# Side-chain swaps in a nanobody against a hotdog fold thioesterase

The target is a hotdog fold thioesterase from Flavobacteriia.

Target sequence: METLEITYTDVGDNFMTASMPVTSKVHQPDGVLNGGATVALAESLGGAASHVFVDTSKYLVRGVEIAANHLKSVRSGHVHAKAVLLHKGRTLQLWDIKVTDDEGNLISVVKLTNILLPKS

Starting nanobody sequence: QVQLQESGGGLVQSGGSLRLSCAASRNISIFAFMGWYRQAPGNQRELVASIFGSGVKNYVDSVKGRFTISRDIAENTVYLQMNSLNPEDTAVYYCKGFTQRGFTISFYWGKGTQVTVSS

Backbone model:
């Protein structure tokens, strides 16, 4: 069982940011950040952002797809995620989520598609 | 289980001030995010002001310079100070927060408090 220490750090008109420490809790056996933990950070951020920007008293937000490309290994420090809303239609939202290391190097890119369903 | 309860709403004349309170049933330091939302008749709830667990504050443009979000950890309460109110600020105001434990995010809404600004 792993406990992630995700910290949400900023919110703007169409974006939200978070960070997560890279510790042994999120390492794979060779000592680098597990790609699954990075996806979990992105999904958590996208979920939080959707709840911040969607009227969840009237809509359910459901994930349709999450796709990730892992570009660089990280062993320590923090990773920083920025979710930017690329498209907000009546029924679909597309989030672009970039994850960087402490030096600003891109380590992963993630796209998250959510659907908005009216509450019955 | 966390409950949020708003208070401090009421009727005020244009140019007046109100302070809303959002009392939490548990220590508010557990919230990664707390925000004030408002809903005018016929509209969806919209974010007005927010404060992160880090202390970073954000405001929508229509309230910048007039509204201030703050928190008192000892009293488990988040406040919204509303100054220079105008009739367009009339709405039901809701407190919302979320907590995070691992991958799980839990969201909590208050019941709402009415703010009415007369001309």
């Amino acid at each position: 069982m792993e406990t992630l220490e995700i910290t949400y750090t900023d919110v703007g008109d169409n974006f939200m940011t978070a960070s997560m420490p890279v510790t042994s809790k999120v390492h794979q056996p060779d000592g680098v950040l597990n790609g699954g933990a990075t996806v979990a950070l992105a999904e958590s951020l996208g979920g939080a952002a959707s709840h911040v920007f969607v009227d969840t008293s009237k809509y359910l937000v459901r994930g349709v797809e999450i796709a990730a490309n892992h570009l660089k290994s990280v062993r320590s420090g923090h990773v920083h995620a920025k979710a930017v809303l690329l498209h907000k239609g009546r029924t679909l939202q597309l989030w672009d989520i970039k994850v960087t290391d402490d030096e600003g190097n891109l380590i992963s890119v993630v796209k998250l598609t959510n659907i908005l369903l009216p509450k019955s | 289980q966390v409950q949020l309860q708003e208070s401090g709403g009421g009727l005020v004349q244009s140019g007046g001030s109100l302070r809303l309170s959002c009392a939490a049933s548990r220590n508010i330091s557990i919230f990664a995010f707390m925000g004030w939302y408002r809903q005018a008749p016929g509209n969806q709830r919209e974010l007005v002001a927010s404060i992160f667990g880090s202390g970073v504050k954000n405001y929508v443009d229509s309230v910048k310079g007039r509204f201030t979000i703050s928190r008192d950890i000892a009293e488990n309460t988040v406040y919204l100070q509303m100054n220079s109110l105008n009739p367009e600020d009339t709405a039901v105001y809701y407190c919302k927060g979320f907590t995070q434990r691992g991958f799980t995010i839990s969201f909590y809404w208050g019941k709402g408090t009415q703010v009415t600004v007369s001309s």

All structures and binding outcomes here come from computation, and none from measurement.

## 1. Gly102Trp

Gly102Trp, in the binder's CDR3, ranks about level with the starting design. Glycine has no lasting contact, whereas tryptophan lies against target Leu4 and forms a backbone hydrogen bond to target Ser44. These added contacts bring no predicted benefit, so the starting design remains the parent, the best design so far and the one that receives the next swap.

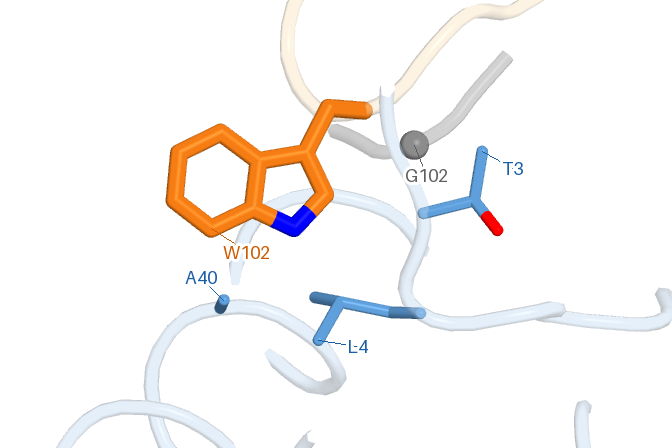
Gly102Trp near target Thr3, Leu4 and Ala40, with the old side chain in gray, the new one in orange and target residues in blue. Dashes in these pictures mark polar contacts in a single prediction; only those that persist from model to model count as bonds in the text.

## 2. Phe98Leu

The CDR3 swap Phe98Leu leaves predicted affinity about unchanged and is not kept. Phenylalanine rests against target Tyr8 and Ala48, while the smaller leucine only grazes target Ala48, His51 and Val52. The aromatic ring seems dispensable when another nonpolar side chain takes its place.

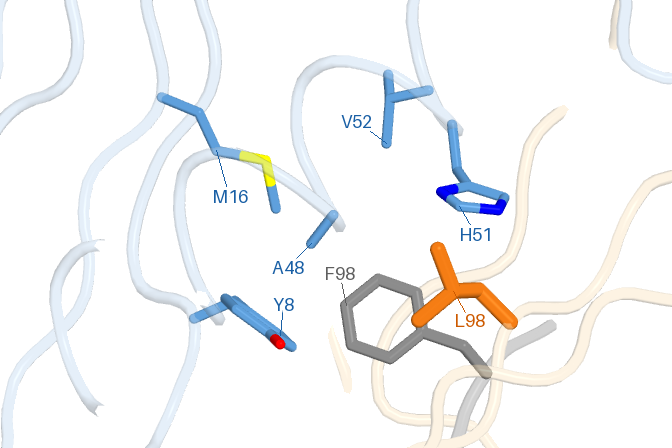
Phe98Leu among target Tyr8, Met16, Ala48, His51 and Val52.

## 3. Ala32Pro + Phe52Tyr

Ala32Pro + Phe52Tyr ranks far lower than the parent. In the parent, CDR1 Ala32 touches target Tyr8, and CDR2 Phe52 covers the target strand from Tyr8 to Val11, along with Met16. The variant cannot be placed reliably, so its contacts are unknown. Proline might distort the loop, or the tyrosine hydroxyl might fit poorly against the strand.

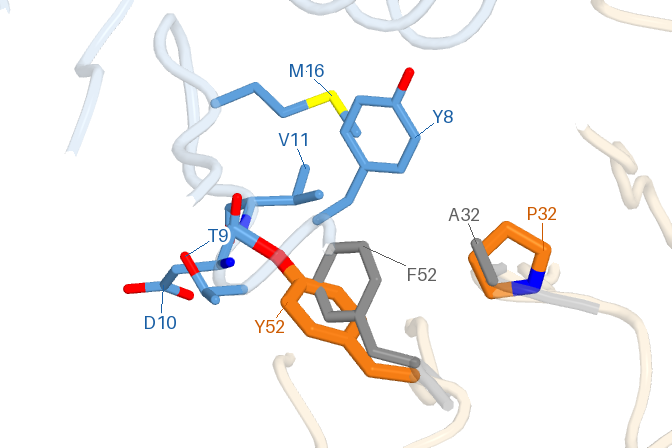
Ala32Pro + Phe52Tyr with target Tyr8 through Val11 and Met16.

## 4. Ala32Gly + Phe98Tyr

With Ala32Gly + Phe98Tyr, the design comes out far behind in the prediction. Both original residues meet target Tyr8, and binder Phe98 also meets target Ala48. Glycine removes a methyl group and tyrosine adds a hydroxyl, but no trustworthy binding arrangement emerges, and this trial cannot separate their effects.

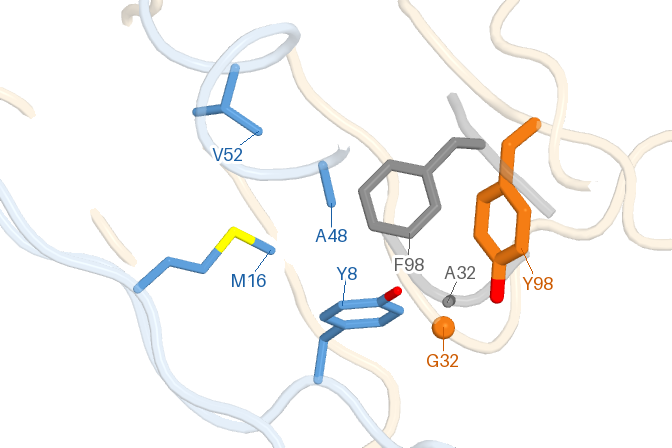
Ala32Gly + Phe98Tyr laid onto the parent's pose, beside target Tyr8, Met16, Ala48 and Val52.

## 5. Phe107Ser

Phe107Ser, in CDR3, scores far above the parent and replaces it. The old ring leans on target His51, whereas serine hydrogen-bonds to both His51 and Thr56 of the target. A small hydroxyl-bearing residue plausibly suits these polar partners better than a bulky ring does.

Other contacts adjust too. Binder Phe98 trades target Tyr8 for His51, and binder Phe103 gains target Met1 and Glu43. Binder Ala32 leaves target Tyr8, and binder Lys96 loses its hydrogen bond to target Thr56.

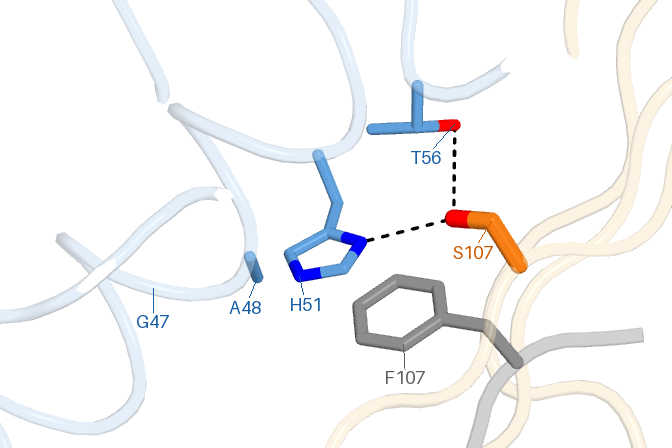
Phe107Ser beside target Gly47, Ala48, His51 and Thr56.

## 6. Phe98Tyr

Predicted affinity decreases sharply when Phe98Tyr is made alone in the new parent. Phenylalanine contacts Ala48, His51 and Val52 on the target helix. Tyrosine keeps only Ala48 and Val52, and binder Ser107 loses its hydrogen bond to target Thr56. Since leucine is tolerated in the earlier parent, the likely problem is the extra length or polarity of a hydroxyl on a largely nonpolar patch.

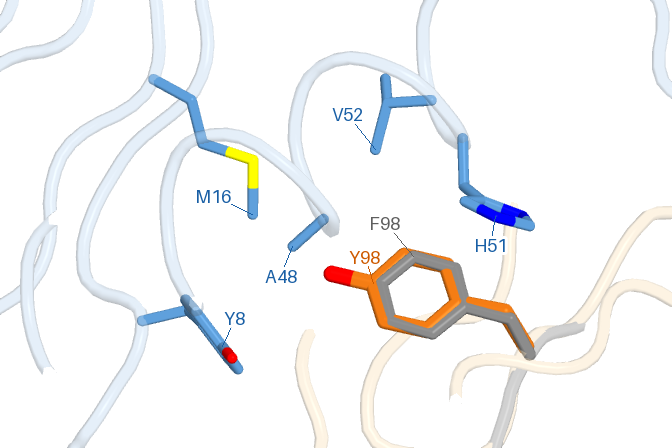
Phe98Tyr among target Tyr8, Met16, Ala48, His51 and Val52.

## 7. Lys96Arg

The modelled interaction gets weaker with Lys96Arg in CDR3. Arginine preserves lysine's hydrogen bond to the backbone of target His51 and adds one to target Thr56. However, binder Ser107 no longer bonds to target His51. The charge is conserved, but the broader guanidinium group may upset the neighboring polar network.

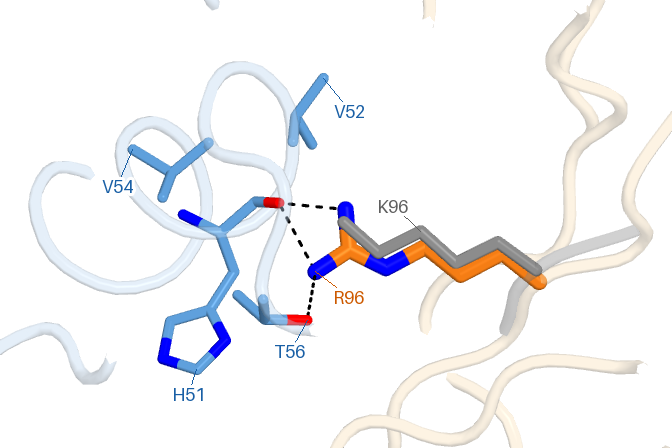
Lys96Arg near target His51, Val52, Val54 and Thr56.

## 8. Lys96Thr + Phe98His

Lys96Thr + Phe98His scores below the parent. The short threonine loses lysine's bond to the target His51 backbone and finds no steady partner. Histidine only brushes target His51 and Thr56, where phenylalanine sits firmly on the helix. The binder also shifts, and its Ser107 loses the bond to target His51. Lost reach and lost nonpolar packing could both contribute.

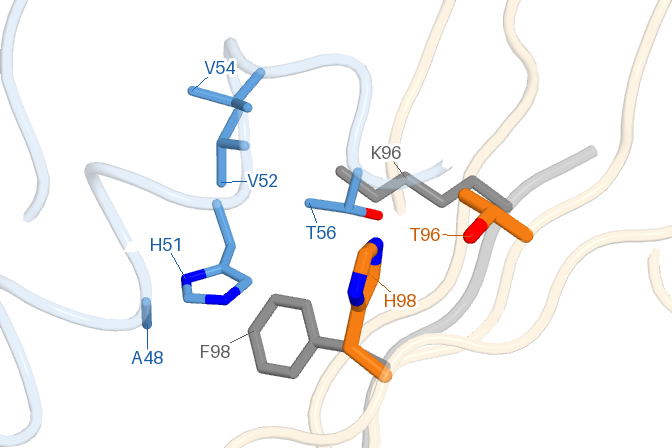
Lys96Thr + Phe98His with target Ala48, His51, Val52, Val54 and Thr56.

## 9. Phe98Asp + Gly102Ser

Phe98Asp + Gly102Ser ranks much lower than the parent. Aspartate gives up the packing against target Ala48 and Val52 and scarcely reaches His51. Serine loses glycine's faint contacts with target Met1 and Ser44. A charge facing a nonpolar patch is a plausible cause, because it is costly to strip of water, although neither swap is tested alone.

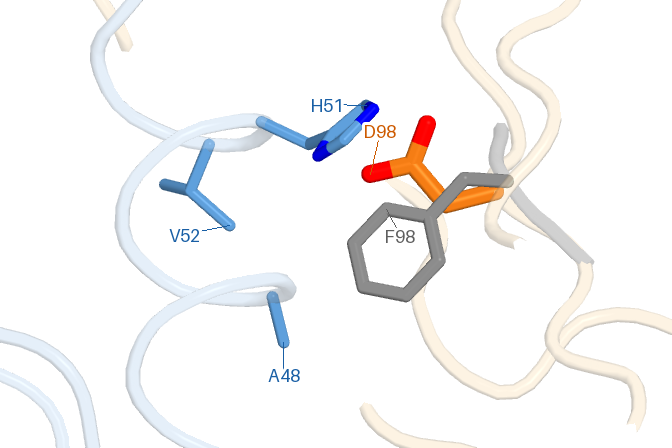
Phe98Asp facing target Ala48, His51 and Val52.

## 10. Phe52Tyr + Phe103Tyr

The prediction puts Phe52Tyr + Phe103Tyr far behind. In the parent, binder Phe52 covers target Tyr8 through Val11 and Met16, while CDR3 Phe103 meets target Met1, Ala40 and Glu43. With a hydroxyl added to each ring, there is no dependable model of the complex to explain the loss. Phe52Tyr also appears in trial 3, which makes it suspect, but each time another swap accompanies it.

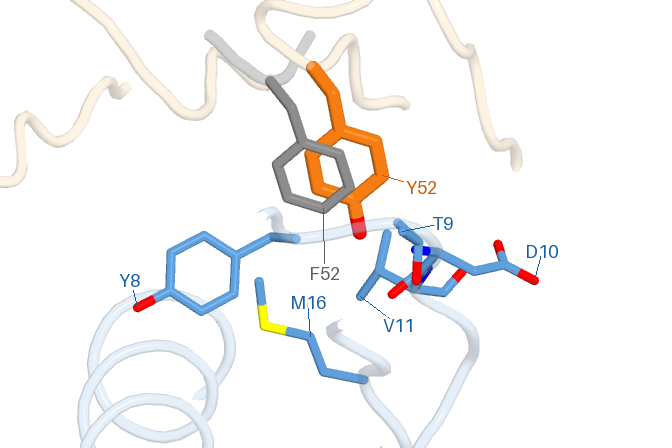
Phe52Tyr beside target Tyr8 through Val11 and Met16.

## 11. Gly102Asn + Ile105Leu

Predicted affinity decreases with the CDR3 pair Gly102Asn + Ile105Leu. Asparagine finds no stable contact where glycine skims target Met1 and Ser44. Isoleucine fits against target Gly47, Ala48 and His51, but leucine misses Ala48. Isoleucine's branching close to the backbone may better match this shallow helix surface, though the asparagine could also be responsible.

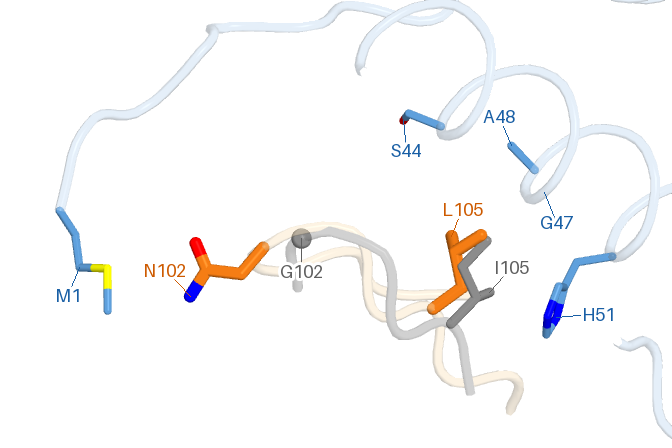
Gly102Asn + Ile105Leu with target Met1, Ser44, Gly47, Ala48 and His51.

## 12. Phe52Leu + Ser54Asn

Phe52Leu + Ser54Asn, both in CDR2, comes out ahead in the prediction and becomes the parent. Leucine still covers target Tyr8 through Val11, though it no longer reaches Met16. Serine lightly touches target Tyr8, and asparagine extends that light touch to Thr9.

Elsewhere, binder Ala32 and Arg45 settle against target Tyr8 and Asp55, respectively, while binder Ser107 loses its bond to target Thr56. A smaller hydrophobic side chain may let the binder seat better, but the gain belongs to the pair.

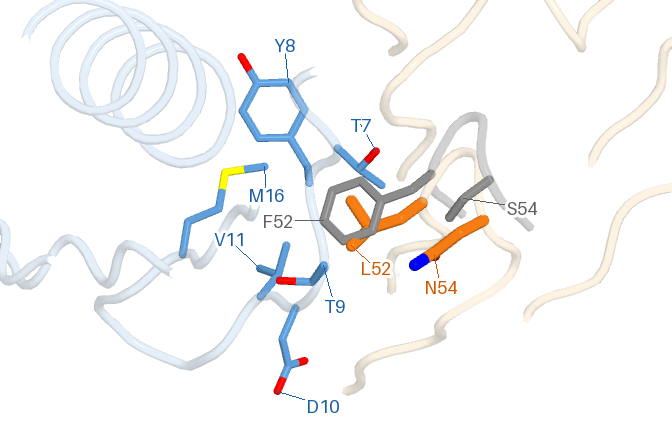
Phe52Leu + Ser54Asn along target Thr7 through Val11, with Met16.

## 13. Leu52Arg

With Leu52Arg, the modelled interaction gets much weaker. Of leucine's contacts along the target strand, arginine retains only Asp10. Binder Ala32 also leaves target Tyr8, and binder Lys96 loses a hydrogen bond to target Thr56. An acidic neighbor might seem to invite arginine, yet nonpolar coverage of the strand appears to matter more.

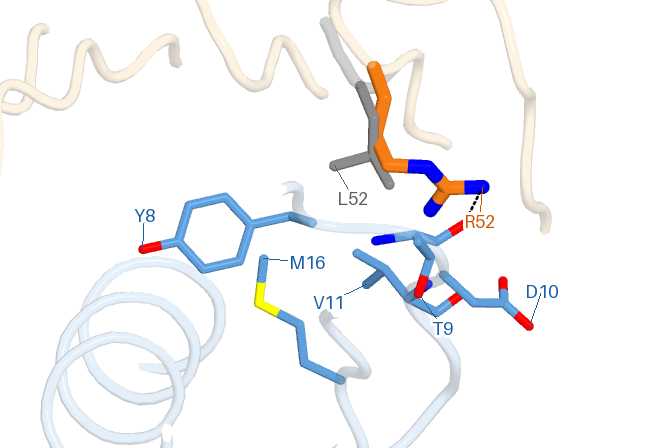
Leu52Arg beside target Tyr8 through Val11 and Met16.

## 14. Phe33Gln + Leu52Gly

Phe33Gln + Leu52Gly scores far below the parent. The first swap puts a polar amide where CDR1 Phe33 touches target Val52, and the second removes the side chain covering target Tyr8 through Val11. The variant's placement is too uncertain to assign contacts. Removing hydrophobic surface from opposite both the helix and the strand may leave too little to hold it.

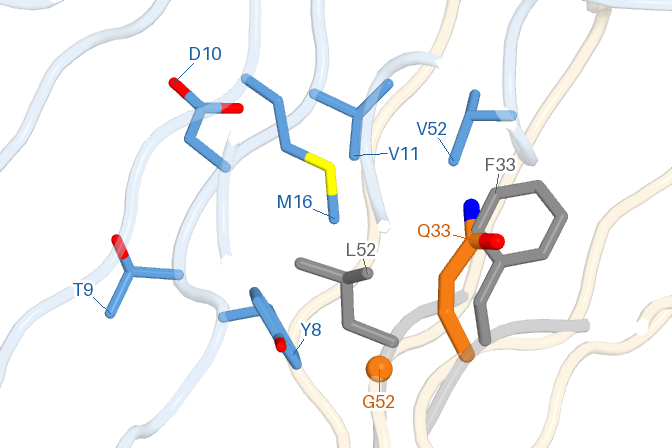
Phe33Gln + Leu52Gly with target Tyr8 through Val11, Met16 and Val52.

## 15. Arg101Gln + Gly102Arg

Arg101Gln + Gly102Arg, in CDR3, roughly ties with the parent in the prediction and is not kept. Glutamine loses the old arginine's marginal contact with target Glu2. The new arginine just reaches target Met1, where glycine skims Met1, Glu2 and Ser44. Together with trial 1, this suggests that this stretch of the loop has room for large side chains but contributes little.

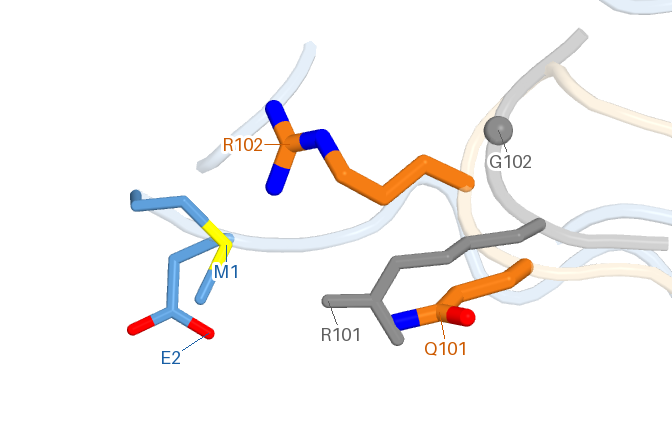
Arg101Gln + Gly102Arg near target Met1 and Glu2.

## 16. Asn58Tyr

Predicted affinity increases with Asn58Tyr in CDR2, and the swap is carried forward. Asparagine touches target Val11 and hydrogen-bonds to its backbone. Tyrosine gives up that bond but spreads over target Val11 and Gly12. Glycine leaves the backbone exposed, which plausibly suits a flat ring. Binder framework Arg45 also gains a backbone hydrogen bond to target Asp55, plus packing and a hydrogen bond with target Ser57.

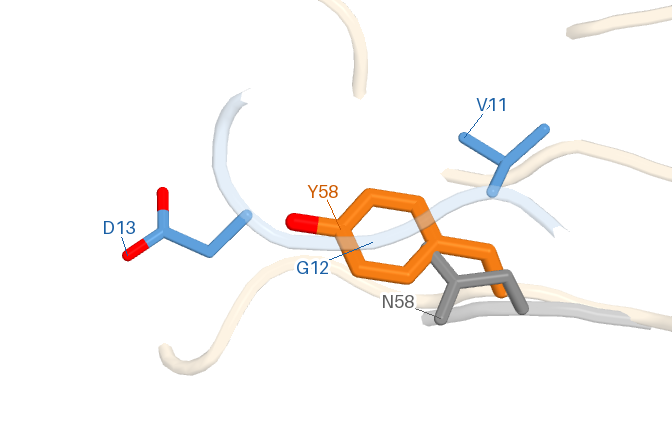
Asn58Tyr beside target Val11, Gly12 and Asp13.

## 17. Tyr58Asn + Ile105Pro

Tyr58Asn + Ile105Pro ranks lower than the parent. Asparagine keeps target Val11 but loses Gly12, and proline keeps target Gly47 and His51 but loses Ala48. The contacts that binder Arg45 gains in trial 16 disappear as well. Undoing the favorable Asn58Tyr could account for the decline, so proline's own effect remains unclear.

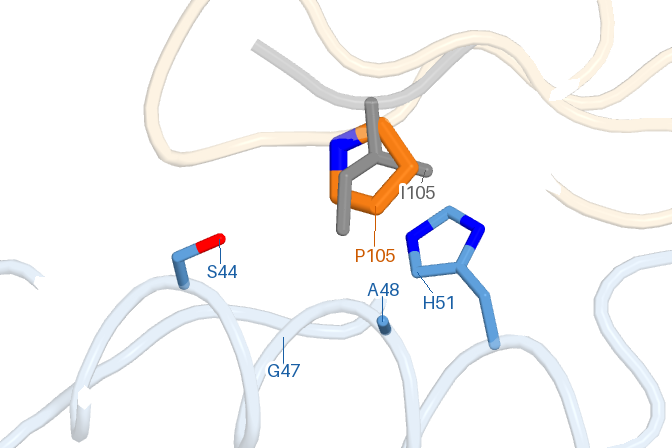
Ile105Pro near target Ser44, Gly47, Ala48 and His51.

## 18. Tyr58Phe

Tyr58Phe scores about the same as the parent, which keeps its tyrosine. Phenylalanine preserves the contacts with target Val11 and Gly12 and adds Asp13. The hydroxyl thus seems unnecessary, and the advantage over asparagine probably comes from the ring.

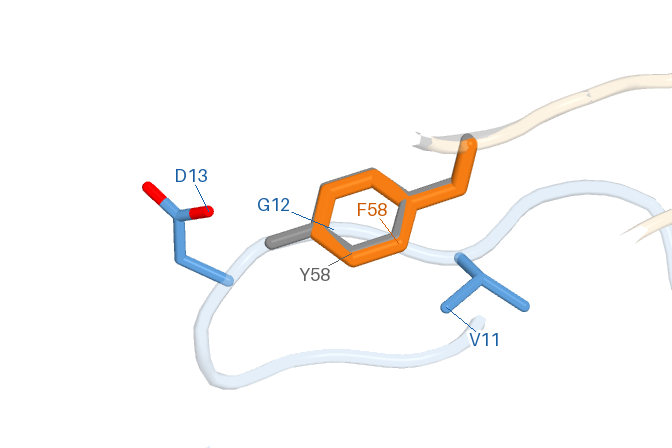
Tyr58Phe beside target Val11, Gly12 and Asp13.

## 19. Phe33Ile

Phe33Ile comes out behind in the prediction. Isoleucine keeps phenylalanine's contact with target Val52 and adds Tyr8 and Met16. Meanwhile, binder Leu52 loses target Tyr8, binder Phe98 loses target Ala48, and binder Ser107 loses its hydrogen bond to target His51. The branched side chain may gain its contacts at the expense of more useful ones elsewhere.

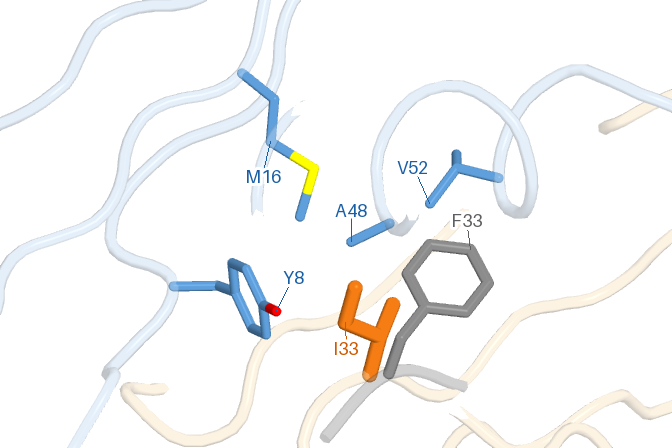
Phe33Ile among target Tyr8, Met16, Ala48 and Val52.

## The resulting design

The best design comes from trial 16 and carries Phe52Leu + Ser54Asn + Asn58Tyr + Phe107Ser. It ranks far higher than the start, and its interface is predicted with confidence.

Final nanobody sequence: QVQLQESGGGLVQSGGSLRLSCAASRNISIFAFMGWYRQAPGNQRELVASILGNGVKYYVDSVKGRFTISRDIAENTVYLQMNSLNPEDTAVYYCKGFTQRGFTISSYWGKGTQVTVSS

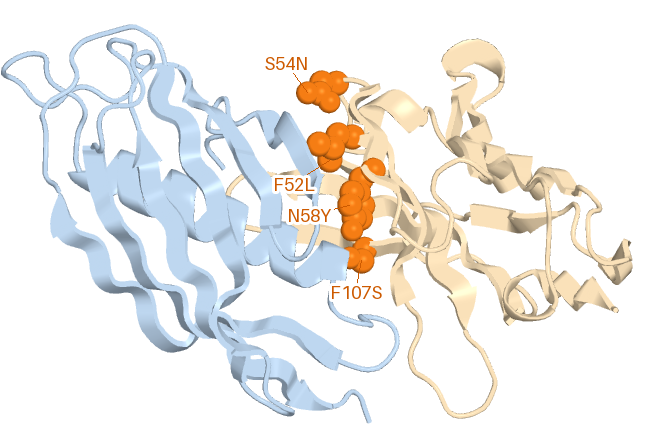
The whole final complex, with the target in pale blue, the binder in pale orange and side chains that differ from the start as orange spheres.

## What this target wants from a binder

Along the target strand from Tyr8 to Gly12, the predictions favor hydrophobic coverage. That means leucine at binder position 52, favored together with Asn54, and an aromatic ring at position 58, either tyrosine or phenylalanine. Binder Ala32 and Gln100 add contacts with target Tyr8.

On the target helix from Gly47 to Val52, they favor nonpolar side chains: binder Phe33, Phe98 and Ile105. Leucine is tolerated at 98 in the starting design, and the evidence for Ile105 comes only from paired swaps.

Around target His51 and Thr56, they favor hydrogen bonding from a small serine at binder position 107 and a lysine at 96. Binder framework Tyr37, Arg45 and Trp109 form hydrogen bonds nearby, though no trial tests them.

The predictions argue against tyrosine at binder position 98, arginine at 52 or 96, isoleucine at 33 and phenylalanine at 107. Paired swaps also cast doubt on histidine or aspartate at 98 and on tyrosine or glycine at 52. Enlarging position 102 brings no predicted gain, and new contacts offer no assurance of improvement when established ones are lost in exchange.